# Side-chain swaps in a minibinder against a dinitrogenase iron-molybdenum cofactor biosynthesis domain-containing protein

The target was a dinitrogenase iron-molybdenum cofactor biosynthesis domain-containing protein from Methanosarcinaceae.

Target sequence: MSKMKICVTTKDNGPEAKTDPHFGRCAYFMFLDTDTIQHEFVKNPYAAESQGAGVQAAQYIADQGADMLICGNPGPNAVSVMETAGIRIVKYPEMKATEAVQKFLETNDI

Starting binder sequence: DDEEEEELEEILRFVRRAIILLARIMDQPELDESARFSLTLFVAVWKNHRRSIRKIVDEEDDDDEDDSLRRRIRRYMAILERKLEEFLNQ

Computed backbone of the complex, before any changes:
């Protein structure tokens, strides 16, 4: 039993938020702390970047100390950044964020 | 040894019952959507915590730090009890 910070890329920040199929241009990041069980939505500052949105988003997620990412389809450069930072990637596009977290936690101990 | 194991089993039964109660609250149609979202995440994480504690108890190597495990379980129990009280007092 350990502390884990989960990041979920989402289309919006409401109670029906779904995972965004776009990784680097997702609308929001939802961070969930499994120790305090508190979550927050952060608007993605890189969603409108002309170039490198995925790599910048990946660096941001790593800088926030995420251990785990639930997302859509990150490109290979973004994947490389996250793997180098030790971030585990799980692809659940177009799923309610709550369901995505449930599915991950049902099959993985933290 | 037998007394210690029974105490851990009582803790796990309490956690299971608390999770079931929170899940029933989560399913009430009158619950605010934002509160339902937060509670859904809370229950999902706690189901995982209970499974992790169960595995440690069932596969316990008696060489390990039993005091550390107990402190972590007590801390998580306090969090769970606080959450229950919040919903029961609304």
């Amino acid at each position: 039993m350990s502390k884990m910070k989960i990041c979920v890329t989402t289309k919006d920040n409401g109670p029906e938020a779904k995972t965004d199929p776009h990784f680097g241009r997702c609308a929001y990041f939802m961070f969930l702390d499994t120790d305090t069980i508190q979550h927050e939505f952060v608007k993605n500052p890189y969603a409108a970047e002309s170039q490198g949105a995925g790599v910048q988003a990946a660096q941001y997620i790593a800088d926030q100390g995420a251990d785990m990412l639930i997302c859509g389809n990150p490109g290979p450069n973004a994947v490389s950044v996250m793997e180098t930072a030790g971030i585990r990637i799980v692809k659940y596009p177009e799923m309610k964020a709550t369901e995505a977290v449930q599915k991950f936690l049902e099959t993985n101990d933290i | 040894d037998d007394e210690e194991e029974e105490e851990l089993e009582e803790i796990l039964r309490f956690v299971r019952r608390a999770i079931i109660l929170l899940a029933r609250i989560m399913d009430q149609p009158e619950l605010d959507e934002s509160a339902r979202f937060s509670l859904t995440l809370f229950v999902a994480v706690w189901k995982n915590h209970r499974r992790s504690i169960r595995k440690i108890v069932d596969e316990e190597d008696d060489d390990d730090e039993d005091d550390s495990l107990r402190r972590r379980i007590r801390r998580y129990m306090a969090i769970l009890e606080r959450k229950l009280e919040e919903f029961l007092n609304q």

All structures and binding outcomes described here were computed, not measured.

## Serine 34 to tryptophan

Changing serine 34 to tryptophan, in the binder's second helix, gave a mutant predicted to bind far more tightly than the starting design. The serine had only grazed the target's Pro15, whereas the tryptophan lay against target Gly14, Pro15 and Phe41. Its broad indole ring probably covered a nonpolar surface that serine was too small to reach. Contacts also shifted elsewhere, with binder Ile11 and Phe14 meeting target Met1. This mutant became the template, the design on which further swaps were made.

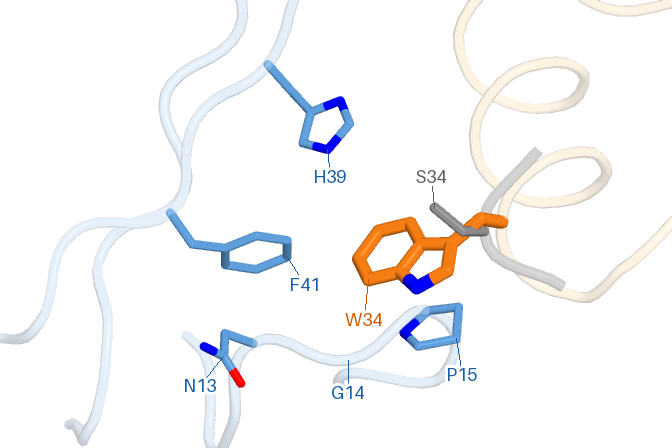
Serine 34 to tryptophan near target Gly14, Pro15 and Phe41, with the old side chain in gray, the new one in orange and target residues in blue. Here and below, any dashes link polar atoms that lie close in one sampled model; some don't hold up in repeat predictions, and the text doesn't count them.

## Threonine 40 to aspartate and asparagine 48 to serine

Swapping threonine 40 to aspartate and asparagine 48 to serine left predicted binding about the same. Both lay in the second helix. Asp40 kept the threonine's contact with target Thr98. Ser48 still touched target Leu105 but lacked the asparagine's hydrogen bonds to the backbone of Leu105, Asn108 and Ile110. Those bonds may have added little, since polar groups near an exposed chain end can bond to water instead. Neither swap was kept.

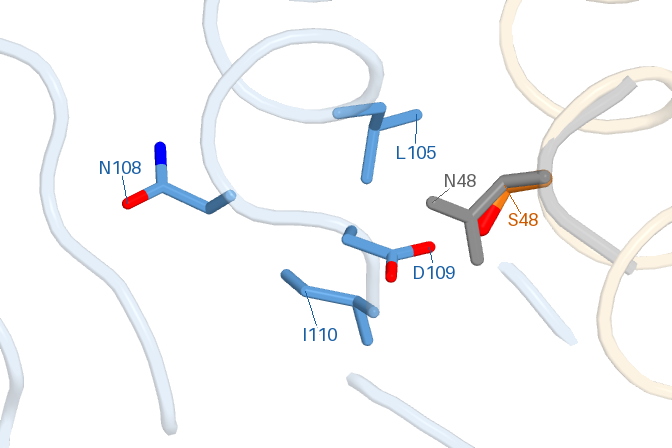
Asparagine 48 to serine, with target Leu105, Asn108, Asp109 and Ile110.

## Phenylalanine 14 to tryptophan and glutamate 33 to glycine

The mutant combining phenylalanine 14 to tryptophan with glutamate 33 to glycine was predicted to bind more tightly. In the first helix, Trp14 retained the contact with target Met1, reached target Asp35 and hydrogen-bonded to its backbone, which a phenylalanine ring cannot do. In the second helix, Gly33 gave up most of the contact with target Pro15 but removed a negative charge near target Glu16. The added bond, the relief of repulsion or both could explain the gain. Both swaps entered the template.

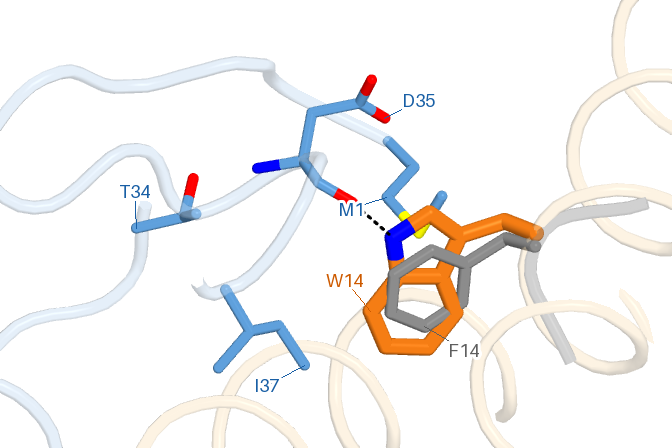
Phenylalanine 14 to tryptophan, with target Met1, Thr34, Asp35 and Ile37.

## Phenylalanine 37 to leucine and histidine 49 to lysine

With phenylalanine 37 to leucine and histidine 49 to lysine, both in the second helix, the binder was predicted to bind more weakly. Phe37 had nestled among target Pro15, Met30, His39, Phe41 and Thr98, and the smaller leucine lost Met30 and Phe41. Lys49 stayed against target Met1 and bonded to the backbone of target Ser2, but gave up the histidine's contacts with target Thr34 and Ile110. This mutant alone could not apportion the loss, and the template stood.

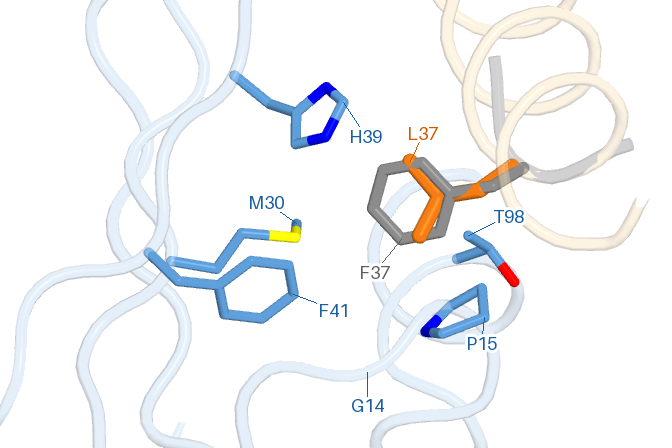
Phenylalanine 37 to leucine, with target Pro15, Met30, His39, Phe41 and Thr98.

## Phenylalanine 37 to leucine

On its own, phenylalanine 37 to leucine yielded a mutant predicted to bind far more weakly. The leucine reached target Pro15, His39, Phe41 and Thr98, but again missed Met30. Binder Leu41 picked up that contact, apparently without making up the loss. Leucine is hydrophobic too, so the site seemed to need the size and flat face of the ring. The milder decline in the preceding mutant hinted that Lys49 had compensated, although it was never tested alone. Phe37 stayed.

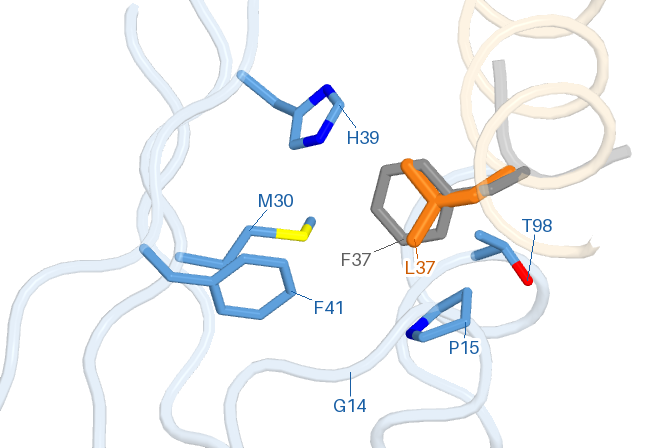
Phenylalanine 37 to leucine, beside target Pro15, Met30, His39, Phe41 and Thr98.

## Leucine 21 to arginine

Predicted binding was essentially unchanged by the swap of leucine 21 to arginine in the first helix. The leucine had rested against target Ile37. Arginine preserved that contact, touched target Thr36 and hydrogen-bonded to the backbone of Asp35 and Thr36, while binder Trp14 lost its packing against Asp35. That loss, or the cost of stripping water from a charged group, may have cancelled the new bonds. The template kept Leu21.

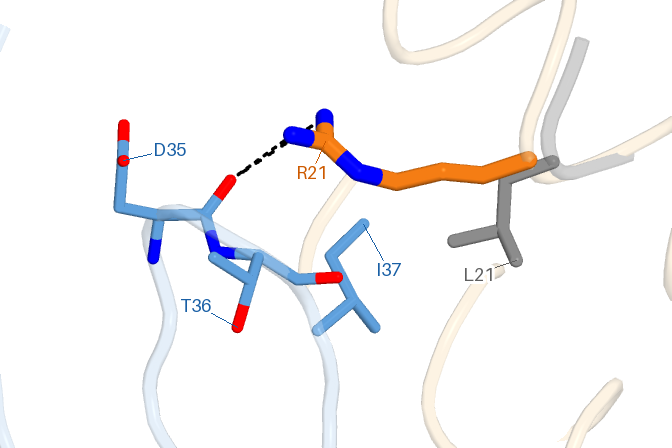
Leucine 21 to arginine, with target Asp35, Thr36 and Ile37.

## Alanine 44 to isoleucine and lysine 55 to arginine

Together, alanine 44 to isoleucine and lysine 55 to arginine produced a mutant predicted to bind more weakly. In the second helix, Ala44 had touched only target Gln102, and isoleucine added Thr98 and Val101. Arg55 maintained the lysine's salt bridge to target Asp109. However, binder Leu41 lost target Val101, and binder Asn48 lost its bonds to the target backbone. The branched isoleucine may have crowded a close-fitting stretch of the helix. The pair was dropped.

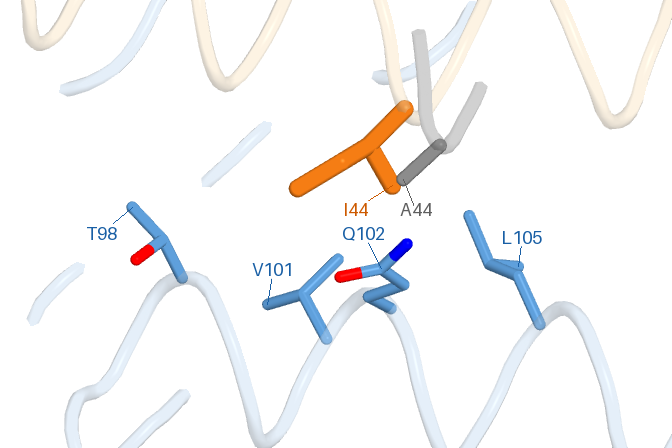
Alanine 44 to isoleucine, with target Thr98, Val101, Gln102 and Leu105.

## Asparagine 48 to serine

A mutant carrying only asparagine 48 to serine was predicted to bind about as tightly as the template. Serine stayed against target Leu105 and exchanged the asparagine's bonds to the backbone of Leu105 and Asn108 for a bond to that of Ile110. A salt bridge also appeared between binder Glu10 and target Lys3. As before, the asparagine's particular hydrogen bonds seemed dispensable, but the swap offered no advantage and was not retained.

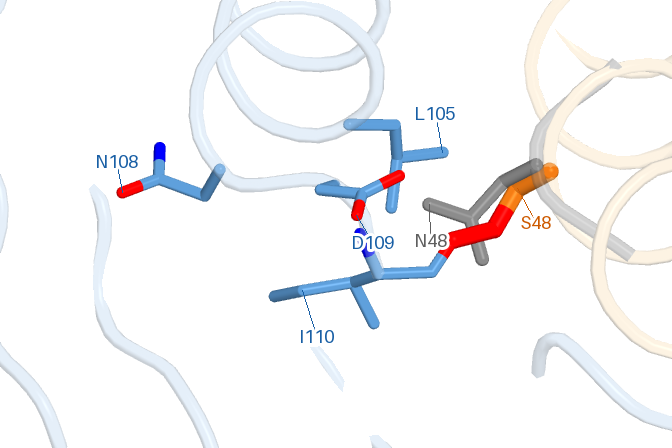
Asparagine 48 to serine, beside target Leu105, Asn108, Asp109 and Ile110.

## Phenylalanine 42 to methionine and valine 45 to isoleucine

Weaker binding was predicted for phenylalanine 42 to methionine combined with valine 45 to isoleucine. Both second-helix residues had contacted target Ile37, which Met42 now only brushed. Ile45 kept target Thr34 and Ile37 and added Leu32. Further along, binder Arg51 lost its bond to the backbone of target Leu105, and binder Lys55 its salt bridge. Either the missing ring or the extra bulk at position 45 could have unsettled the helix. Neither swap was carried forward.

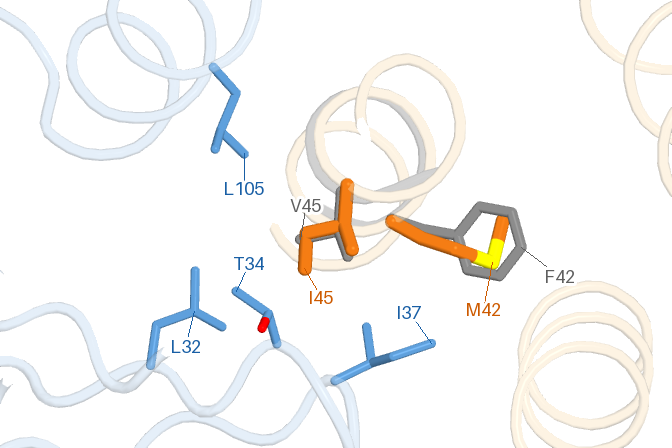
Valine 45 to isoleucine and phenylalanine 42 to methionine, with target Leu32, Thr34, Ile37 and Leu105.

## Lysine 55 to arginine

Taken alone, lysine 55 to arginine made no appreciable difference to predicted binding. The second-helix salt bridge to target Asp109 gave way to a glancing contact, suggesting that this charge pair contributed little. The result also pointed to Ile44 as the likelier cause of the earlier decline when the two were combined. Lys55 remained.

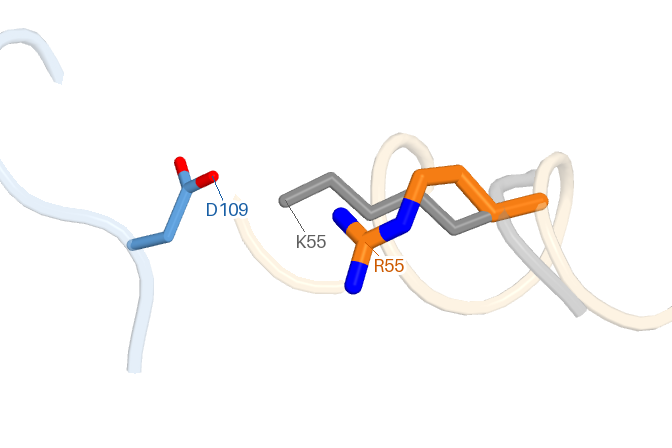
Lysine 55 to arginine, with target Asp109.

## Isoleucine 11 to alanine

Shortening isoleucine 11 to alanine, in the first helix, left the mutant level with the template in predicted binding. Both side chains merely skimmed target Met1, so there was probably little packing to lose. The salt bridge from binder Lys55 also disappeared, again without an evident penalty. The template was unchanged.

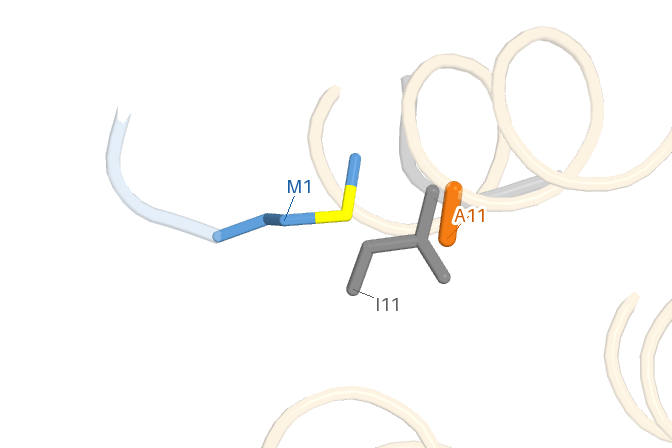
Isoleucine 11 to alanine, with target Met1.

## Leucine 21 to isoleucine

For leucine 21 to isoleucine, the prediction was binding of much the same strength. The isomer met target Ile37 as leucine had. Since arginine had also been tolerated, this first-helix position seemed to accept quite different side chains that could offer some hydrocarbon to Ile37. The swap was not adopted.

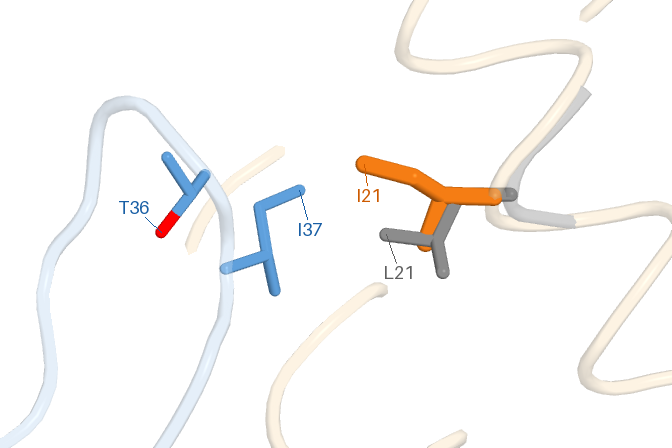
Leucine 21 to isoleucine, with target Thr36 and Ile37.

## Phenylalanine 37 to leucine and lysine 55 to arginine

When phenylalanine 37 to leucine was paired with lysine 55 to arginine, the mutant was predicted to bind far more weakly. Leu37 once more fell short of target Met30, while Arg55 formed the salt bridge to target Asp109. The single swaps had been strongly unfavorable and neutral, respectively, so the missing ring was the likely cause. The template was retained.

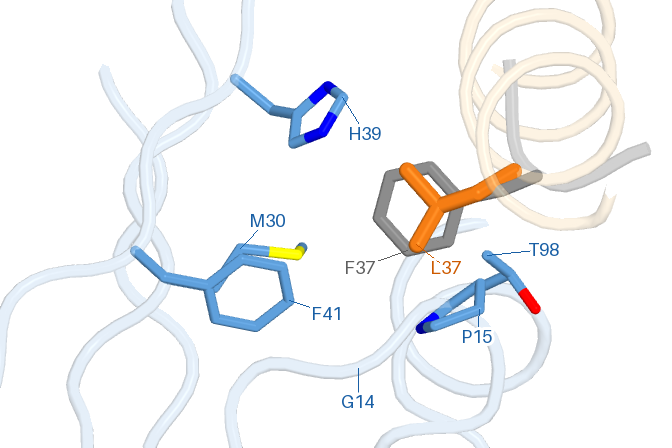
Phenylalanine 37 to leucine, among target Pro15, Met30, His39, Phe41 and Thr98.

## Leucine 41 to histidine

The swap of leucine 41 to histidine gave a binder predicted to bind far more weakly. From the second helix, the leucine had sat against target Leu32, Thr98 and Val101. The mutant could not be placed reliably on the target, so its contacts were unknown. A polar ring was plausibly a poor match for this largely nonpolar site. Leu41 was kept.

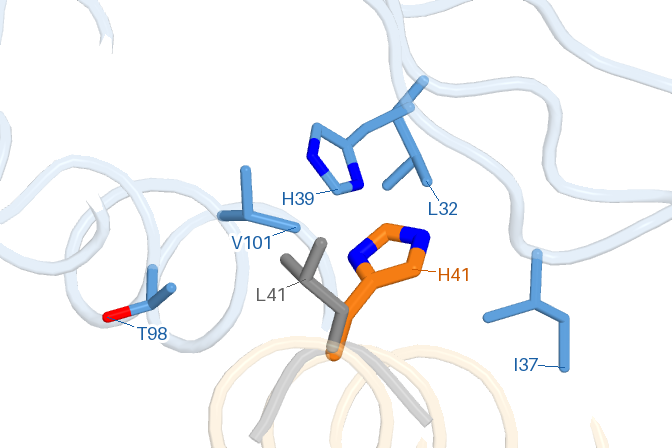
Leucine 41 to histidine, overlaid on the template's pose, with target Leu32, Thr98 and Val101.

## Leucine 41 to isoleucine

Changing leucine 41 to isoleucine had little effect on predicted binding. Isoleucine reproduced the contacts with target Leu32, Thr98 and Val101. The site therefore appeared to tolerate different branching when size and aliphatic character were conserved. The template stayed as it was.

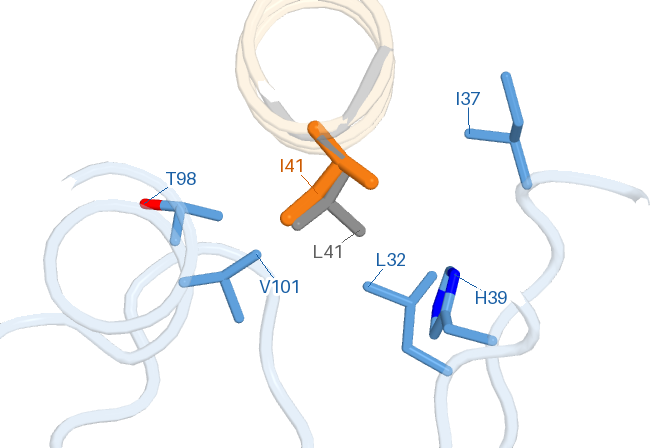
Leucine 41 to isoleucine, with target Leu32, Thr98 and Val101.

## Phenylalanine 37 to alanine and leucine 41 to valine

The mutant with phenylalanine 37 to alanine and leucine 41 to valine was predicted to bind far more weakly. Of the ring's partners on the target, Ala37 kept only Pro15. Val41 retained target Leu32 and Thr98 and gained His39, but lost Val101. Shrinking residues on adjacent helical turns probably left the center of the interface underfilled. Given the leucine results at position 37, alanine alone might have accounted for this, so the valine's effect remained unknown. Both swaps were discarded.

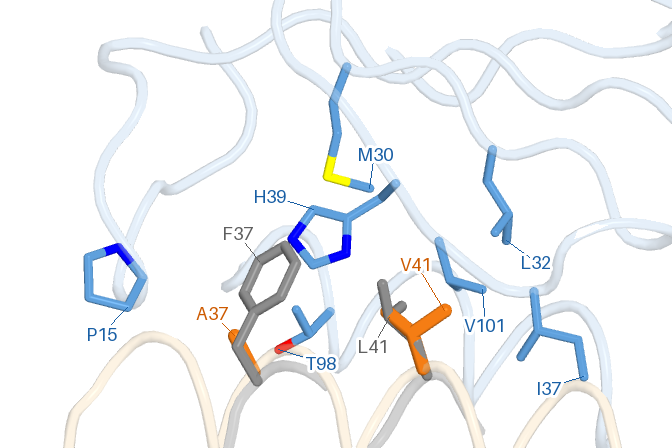
Phenylalanine 37 to alanine and leucine 41 to valine, with target Pro15, Met30, Leu32, His39, Thr98 and Val101.

## Leucine 41 to tyrosine

Much weaker binding was predicted for leucine 41 to tyrosine. The tyrosine kept target Leu32 and Val101, reached Ile37 and Gln38, and hydrogen-bonded to the backbone of Asp33. Yet it lost target Thr98, and the neighboring binder Phe37 lost target Phe41. The long ring may have fitted only by disturbing the surrounding packing. Together with histidine and isoleucine, it suggested a site suited to a medium-sized aliphatic group. The swap was not kept.

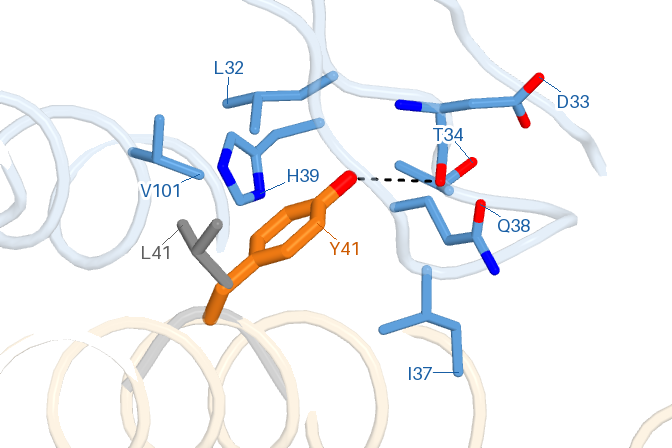
Leucine 41 to tyrosine, with target Leu32, Asp33, Ile37, Gln38 and Val101.

## The final design

The best design carried serine 34 to tryptophan, phenylalanine 14 to tryptophan and glutamate 33 to glycine. It was predicted to bind far more tightly than the starting binder, and its interface was modelled with confidence.

Final sequence: DDEEEEELEEILRWVRRAIILLARIMDQPELDGWARFSLTLFVAVWKNHRRSIRKIVDEEDDDDEDDSLRRRIRRYMAILERKLEEFLNQ

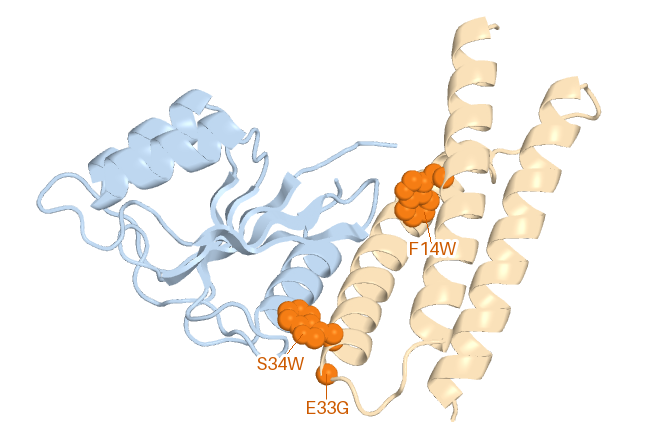
The final complex, with the target in pale blue, the binder in pale orange and side chains that differ from the start as orange spheres.

## What the predictions favored

The predictions favored a well-filled, largely nonpolar core along the binder's second helix. They preferred tryptophan to serine at position 34, over target Gly14, Pro15 and Phe41, and phenylalanine at 37, reaching target Met30. Position 41 suited leucine or isoleucine against target Leu32, Thr98 and Val101. Trp14, bonded to the backbone of target Asp35, and Gly33, which removed an acid near target Glu16, were favored as a pair.

Binder positions 11, 21, 40, 48 and 55 tolerated the substitutions tried, and extra polar contacts at position 21 brought no predicted gain. The clearest things to avoid were a smaller side chain at 37 and histidine or tyrosine at 41. Paired swaps argued more tentatively for keeping position 44 small and leaving Phe42 and Val45 in place.